# Reading a minibinder's interface with a bacterial phosphatase

The target was a phosphotyrosine protein phosphatase I domain-containing protein from Bacillales: MKKILFVCTGNTCRSPMAEAIFNAKTGETFEAKSAGIFAAQGSSASPQAIQVLKEKDIDFSHSSRILDRDLLEWADVILTMTSGHKQVIKQQYPNVAEKVHVLQQFVDIDSDLVDISDPYGGSVSIYRQTSGEIESAINKLIVQLTKS

The starting design was a 94-residue minibinder: QKYTYKYVLKRLAEKYPGIGGPEHPLFYAWSKDGKKRYVLEVLNFEYEDDDEDNIKLDLKLVIYDENGKILSEKEYENVTFDEAKKIIKELFEQ

Predicted structure:
């Protein structure tokens, strides 16, 4: 069964929301984790991310984790929040380059929106906007995964 | 609360970039040879009066090897903004 890794910078905002939304929609059909290229270990998701997930009826307990070799090897598909994240991973870990994709482009090759917006420093309203971008991409991702 | 993590981030990220806001500010860089990841987190801040120069910070620096394993951890307790800025400068300019 496919193993999905969502990646952002700090693993407290975007990639935890992606993990939570994906797992809530897929249950045990697929397995998703998330990590940050520069995460502190063991931090909670941001309060705004937790609040937005709660508004979606998703209870999520998160502990941030650094992107490491074990996670990169575990994943069948690595989905980054931005093109910058993808470029860093490809440069630093060329052996996994073929499985690293930008989430928005992976689910919609013709999308003009390449990057998931960074809600960092923003209000709950900004986090709702970002979670909407993530949920839309996750819905498309699930369709792709179930067709395969 | 007169001061927030958003304010702390604004003060610390004047020259070098950081992320934070309502959550703990985070500063990060690759080592020059690309083999280490440096992550500095503001764990806490305290103040007893409204003088912004009397705010004290607790920081934690974690250094990871290229595989994501921890090489070292160091905590800095009760540092000033000037001391924290020096630590941040060293993180980006090593």
């Amino acid at each position: 069964m496919k193993k999905i890794l969502f990646v952002c910078t700090g693993n407290t905002c975007r990639s935890p929301m992606a993990e939570a939304i994906f797992n809530a929609k897929t249950g045990e059909t697929f397995e998703a984790k998330s990590a940050g290229i520069f995460a502190a270990q063991g931090s909670s998701a941001s309060p705004q991310a937790i609040q937005v997930l709660k508004e979606k009826d998703i209870d999520f307990s998160h502990s941030s984790r650094i992107l490491d070799r074990d996670l990169l090897e575990w994943a069948d598909v690595i989905l980054t929040m931005t093109s910058g994240h993808k470029q860093v991973i490809k440069q630093q870990y060329p052996n996994v380059a073929e499985k690293v994709h930008v989430l928005q482009q992976f689910v919609d090759i013709d999308s003009d929106l390449v990057d998931i917006s960074d809600p960092y420093g923003g209000s709950v309203s900004i986090y709702r906007q970002t979670s909407g971008e993530i949920e839309s991409a996750i819905n498309k991702l699930i369709v792709q995964l179930t067709k395969s | 609360q007169k001061y927030t993590y958003k304010y702390v981030l604004k003060r610390l990220a004047e020259k070098y970039p950081g992320i934070g806001g309502p959550e703990h500010p985070l500063f990060y860089a690759w080592s020059k040879d690309g083999k280490k990841r440096y992550v500095l987190e503001v764990l806490n801040f305290e103040y007893e009066d409204d003088d912004e120069d009397n705010i004290k910070l607790d920081l934690k620096l974690v250094i990871y090897d290229e595989n994501g394993k921890i090489l070292s951890e160091k905590e800095y307790e009760n540092v000033t903004f000037d001391e924290a800025k020096k630590i941040i400068k060293e993180l980006f300019e090593q």

The site consisted mostly of target loops. Target Phe38 lay against the binder's sheet, meeting Tyr28 and Trp30 on the first strand and Arg37 and Val39 on the second. Binder Tyr64 extended the contact to the third strand, while binder loops reached target Tyr120 and Arg69.

Every structure and every verdict on binding here was computed rather than measured. Each step modified the baseline, meaning the best design up to that point.

## 1. W30L/V39I

W30L/V39I was predicted to diminish binding. Binder Trp30 had rested against target Phe38, Val88 and Gln92, and binder Val39 against Phe38. Leucine removed a broad aromatic face and isoleucine added bulk nearby, but the variant could not be placed reliably, so their separate effects remained unknown. The starting design stayed as the baseline.

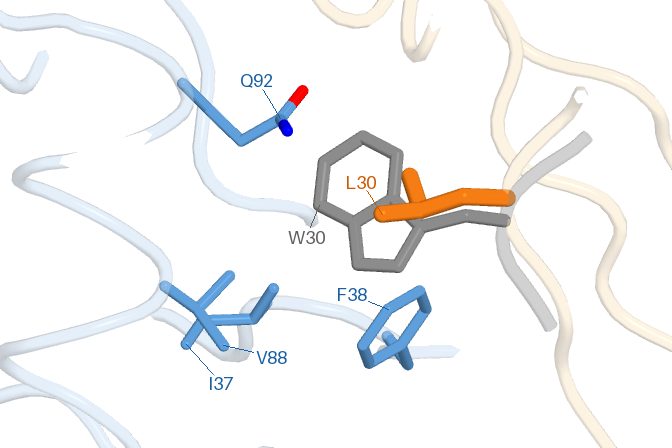
W30L is shown with the old side chain in gray, the new one in orange, and target Ile37, Phe38, Val88 and Gln92 in blue. Only one of the repeated predictions is pictured each time, with dashes for its possible hydrogen bonds; a bond that most other predictions lack is treated as absent in the text.

## 2. V39A/E66Q

With V39A/E66Q, the modelled interaction got much weaker, and the pair was dropped. Binder Glu66, in a loop, had hydrogen-bonded to target Tyr93 through its backbone, which glutamine could in principle also do. Trimming binder Val39 away from target Phe38 was therefore the more obvious suspect, although no dependable structure emerged to check this.

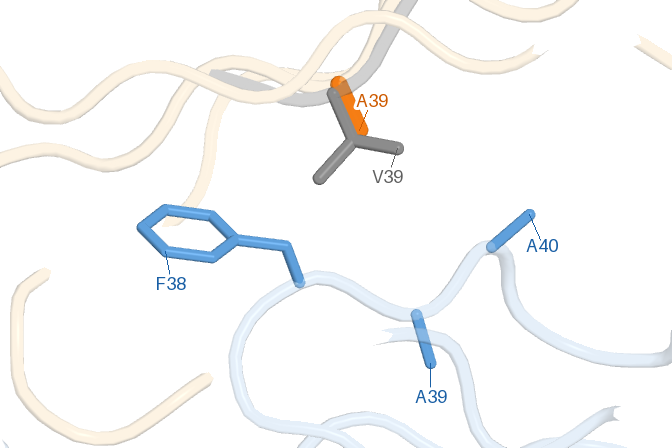
V39A is overlaid on the earlier pose beside target Phe38, Ala39 and Ala40.

## 3. W30F

The single substitution W30F was predicted to boost binding and was carried forward. Binder Phe30 met the same target residues as tryptophan had: Phe38, Val88 and Gln92. The contacts thus did not explain the gain, though a smaller aromatic ring may have fitted this largely nonpolar patch more comfortably.

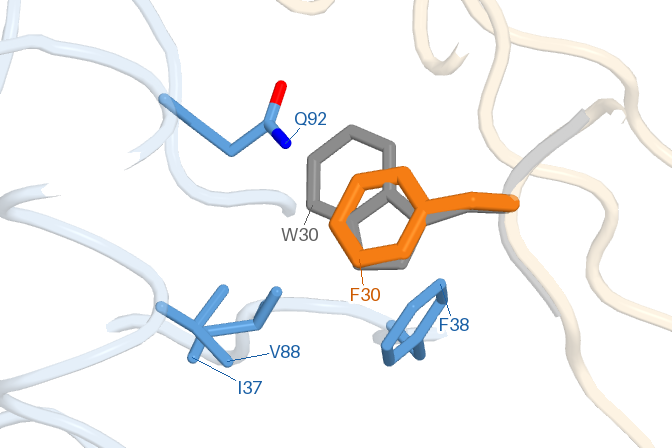
W30F is shown among target Ile37, Phe38, Val88 and Gln92.

## 4. L26Y/N67Q

L26Y/N67Q greatly weakened the modelled interaction and was discarded. Binder Leu26, on the first strand, had only grazed target Phe38 and Ala40, whereas binder Asn67 had lain against target Arg69 and hydrogen-bonded to it, including backbone to backbone. The new arrangement was uncertain. Tyrosine may have crowded the interface, or the longer glutamine may have disturbed its loop.

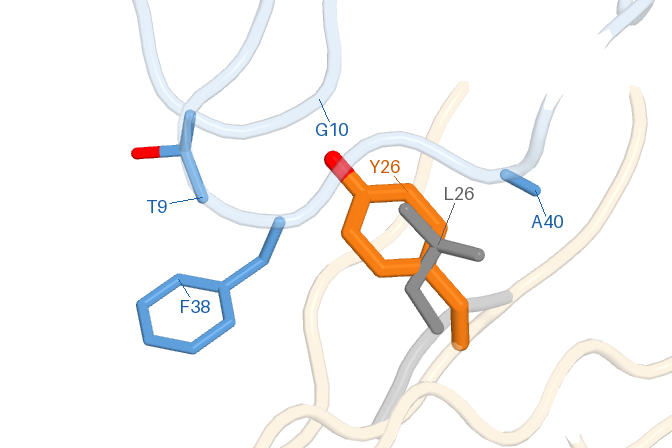
L26Y is overlaid on the earlier pose near target Thr9, Gly10, Phe38 and Ala40.

## 5. G34L/G68W

G34L/G68W was predicted to diminish binding sharply, so the baseline stood. Both binder glycines sat in loops, Gly34 brushing target Gln92 and Gly68 skimming target Ile66, Leu67 and Asp68. Glycine permits tight turns and close approaches, and either bulky replacement could have prevented these. The variant had no clear placement.

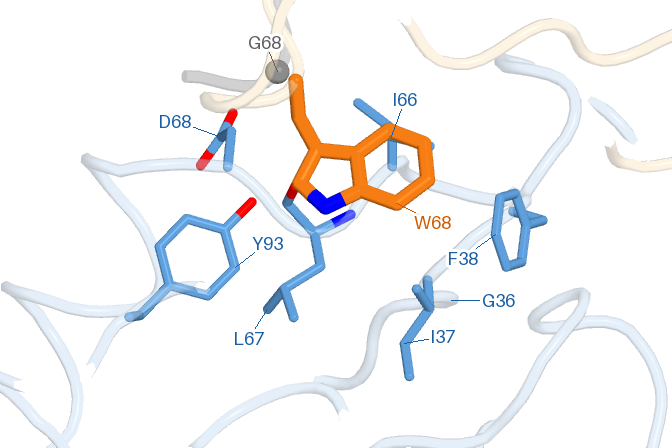
G68W is overlaid on the earlier pose, with target residues including Ile66, Leu67, Asp68 and Tyr93.

## 6. Y28N/F30M

After Y28N/F30M, the modelled interaction became far weaker, and neither substitution was kept. Binder Tyr28 had pressed against target Thr9 and Phe38, with binder Phe30 also meeting Phe38. Removing both rings probably stripped away much of the surface holding that target residue, although the resulting complex was too uncertain to inspect.

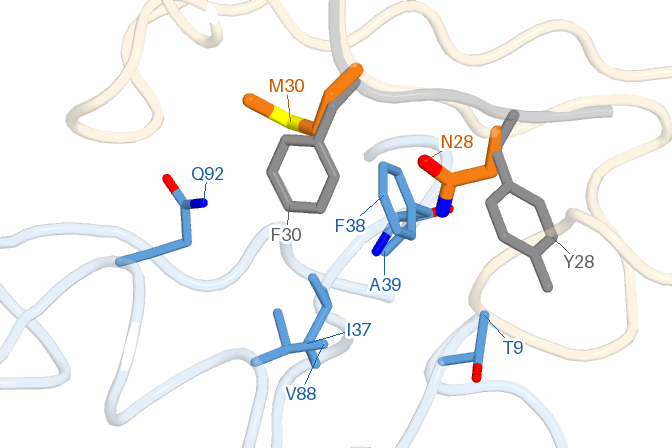
Y28N/F30M is overlaid on the earlier pose, with target residues including Thr9, Phe38, Val88 and Gln92.

## 7. F30N

On its own, F30N was predicted to diminish binding greatly and was rejected. Binder Asn30 still reached target Phe38 but lost Val88 and Gln92. The hydrogen bond from binder Arg37 to target Tyr93 also disappeared. A short polar amide apparently covered this patch poorly, with consequences that spread to the neighbouring strand.

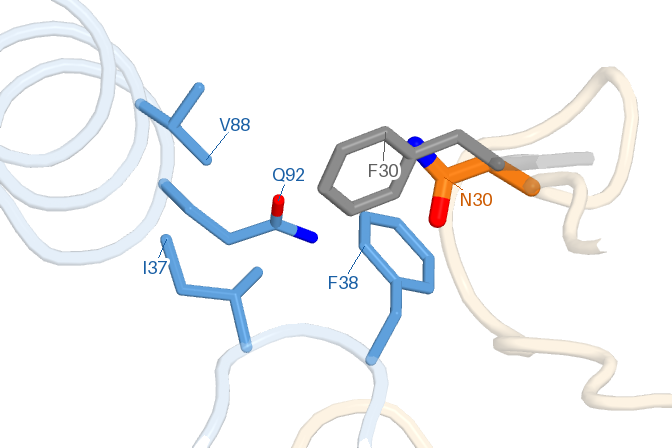
F30N is shown with target Ile37, Phe38, Val88 and Gln92.

## 8. I19W/R37M

I19W/R37M left the modelled interaction much weaker and the baseline unchanged. Binder Arg37 had hydrogen-bonded to target Tyr93 and the backbones of target Ile37 and Leu67, while lying against target Ile37, Phe38 and Ile66. Methionine offered a nonpolar chain without arginine's hydrogen-bond donors, a plausible cause of the loss. However, binder Ile19, then in contact with target Thr9, was enlarged too, and the variant's position was unresolved.

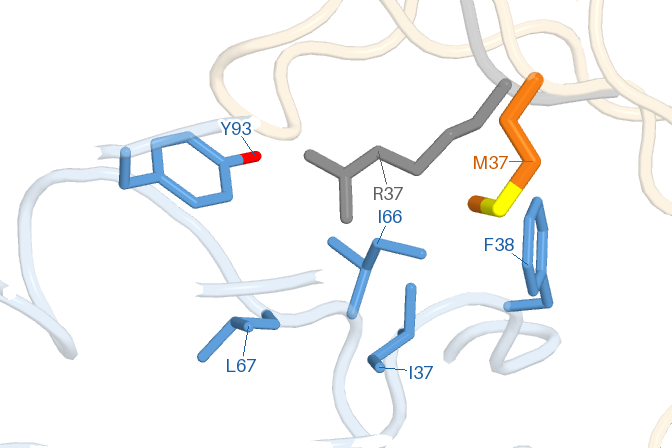
R37M is overlaid on the earlier pose among target Ile37, Phe38, Ile66, Leu67 and Tyr93.

## 9. G21V/Y28L

A large drop in predicted binding followed G21V/Y28L, which was set aside. Binder Gly21 had made only glancing contact with target Tyr120, and binder Tyr28 had covered target Thr9 and Phe38. No trustworthy arrangement was found. Leucine may have been a poor stand-in for a flat ring, or valine may have strained the loop.

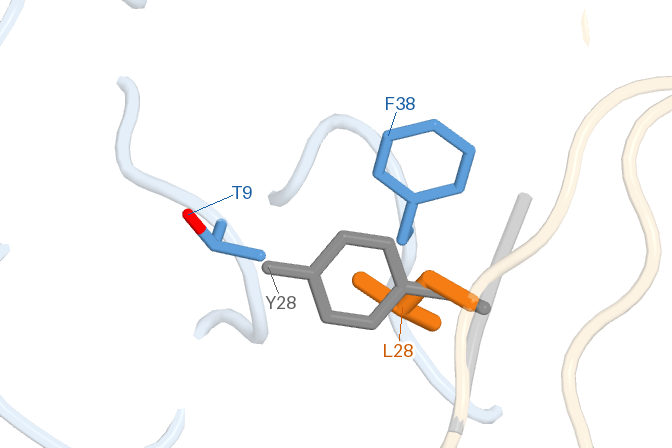
Y28L is overlaid on the earlier pose next to target Thr9 and Phe38.

## 10. E23D/F27I

With E23D/F27I, the modelled interaction got stronger, and both substitutions entered the baseline. Binder Glu23 had brushed target Pro47, whereas the shorter Asp23, with the same charge, brushed target Cys13 and Tyr120. Binder position 27, on the first strand, had no consistent target contact before or after. Such faint contacts neither explained the gain nor assigned it to one substitution.

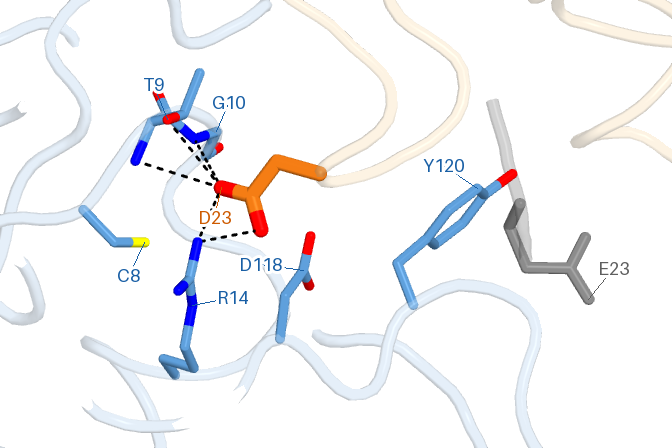
E23D is shown with the old binder overlaid on the new pose, near target Cys8, Thr9, Gly10, Arg14, Asp118 and Tyr120.

## 11. D23P/L26A

D23P/L26A was predicted to diminish binding severely and was not retained. Binder Asp23 had lightly touched target Cys13 and Tyr120, as binder Leu26 had target Gly10, Phe38 and Ala40. Proline removed a charge and restricted the backbone, while alanine removed nonpolar bulk. Either might have altered the binder's local shape, but the model was too uncertain to say.

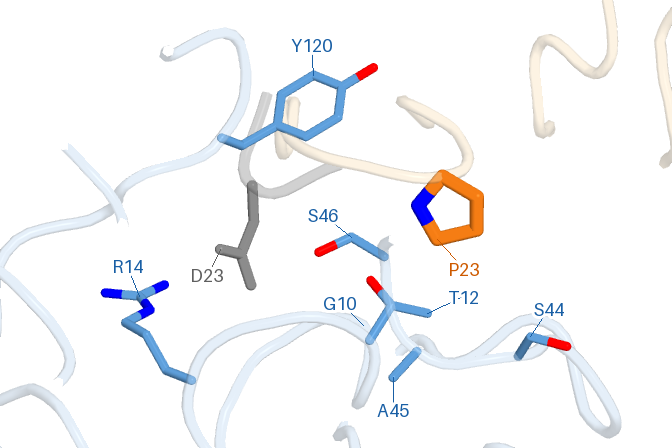
D23P is overlaid on the earlier pose, with target residues including Thr12, Arg14, Ser46 and Tyr120.

## 12. D23E/F30L

The modelled interaction got weaker with D23E/F30L, so the baseline held. Binder Glu23 returned to grazing target Pro47, and binder Leu30 kept target Phe38 but lost Val88 and Gln92. Elsewhere, binder Val39 lost target Ala40, and binder Tyr64 lost a hydrogen bond to the backbone of target Gln41. As in step 1, leucine seemed less suitable than a ring, though neither step isolated it.

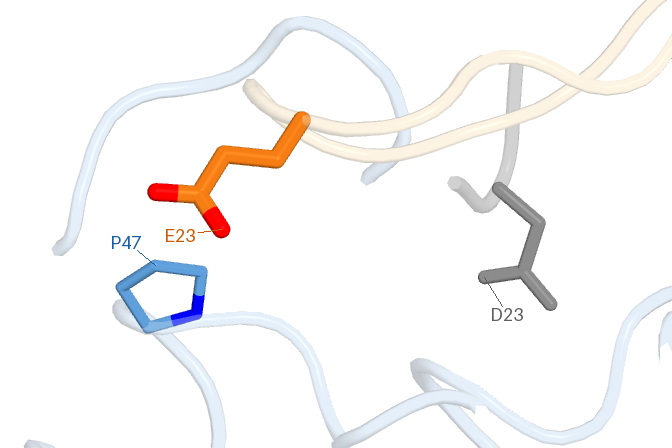
D23E is shown near target Pro47, with the old binder overlaid on the new pose.

## 13. Y16E/E93S

Y16E/E93S was predicted to boost binding, and this variant became the baseline. Neither binder position, 16 in a loop or 93 in the second helix, had a lasting target contact before or after. Any benefit was presumably indirect, perhaps through the binder's conformation or its distribution of charge.

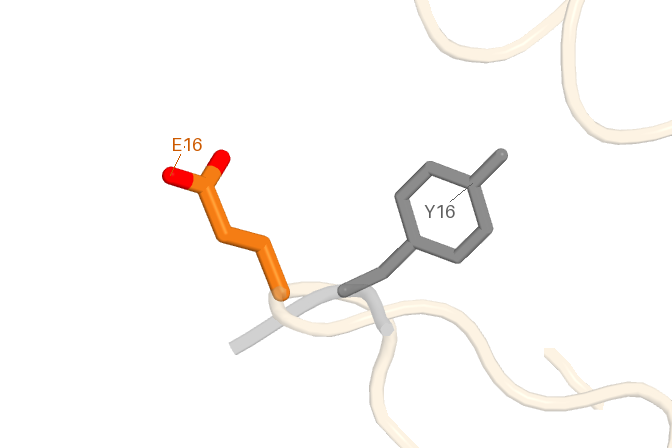
Y16E is shown with no target residue close enough to be drawn.

## 14. P22K/R37Y

P22K/R37Y made the modelled interaction far weaker and was dropped. Binder Pro22 had nestled against target Tyr120 and Gly121, and lysine exchanged its rigid ring for a flexible, charged chain. Tyrosine was also unlikely to reproduce the hydrogen bonds from binder Arg37 to target Ile37, Leu67 and Tyr93. With no reliable structure, both explanations remained open.

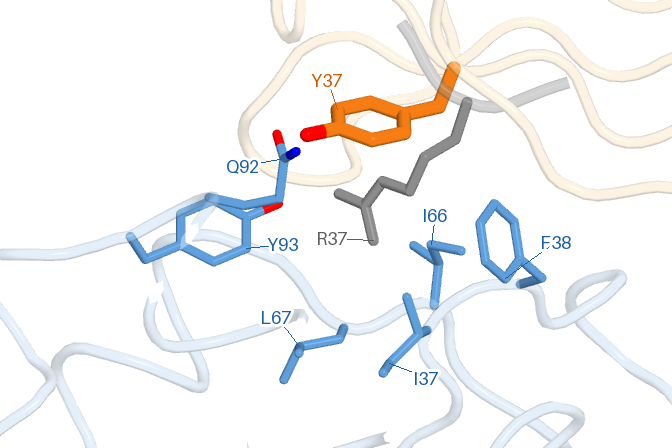
R37Y is overlaid on the earlier pose among target Ile37, Phe38, Ile66, Leu67, Gln92 and Tyr93.

## 15. A29I

A29I alone was predicted to diminish binding steeply and was rejected. Binder Ala29 had scarcely reached target Phe38, and the variant could not be positioned with confidence, so contacts offered little explanation. Because side chains alternate sides along a strand, isoleucine may have crowded the binder's interior and displaced the flanking Tyr28 and Phe30.

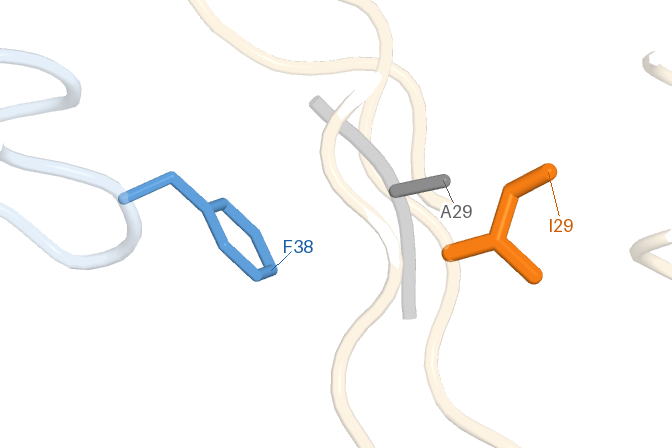
A29I is shown beside target Phe38.

## The resulting design and its site

The best design, reached in step 13, carried Y16E/E23D/F27I/W30F/E93S and was predicted to bind far better than the start.

Its sequence was: QKYTYKYVLKRLAEKEPGIGGPDHPLIYAFSKDGKKRYVLEVLNFEYEDDDEDNIKLDLKLVIYDENGKILSEKEYENVTFDEAKKIIKELFSQ

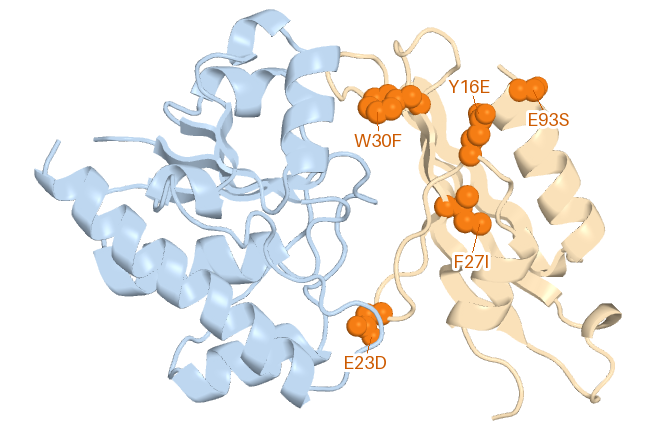
The whole final complex is shown with the target in pale blue, the binder in pale orange, and side chains that differ from the start as orange spheres.

In this confidently modelled interface, binder Tyr28, Phe30, Arg37 and Val39 gathered around target Phe38. Binder Tyr64 hydrogen-bonded to the backbone of target Ala39 and leaned on target Gln41 and Ile66, while the backbones of binder Glu66 and Asn67 bonded to target Tyr93 and Arg69, respectively. In another binder loop, Pro22 met target Tyr120 and Gly121, Asp23 now hydrogen-bonded to target Gln48 and Tyr127, and His24 touched target Thr12 and bonded to Ser43.

The predictions most clearly favored an aromatic ring at binder position 30, phenylalanine above tryptophan, and a small alanine at 29. Less certainly, since the evidence came from paired substitutions, they favored proline at 22, a short acidic side chain at 23, leucine at 26, tyrosine at 28, arginine's hydrogen-bond donors at 37, valine at 39 and asparagine at 67. They disfavored designs that stripped rings from around target Phe38, replaced binder Arg37, or put bulky residues in place of the binder's loop glycines.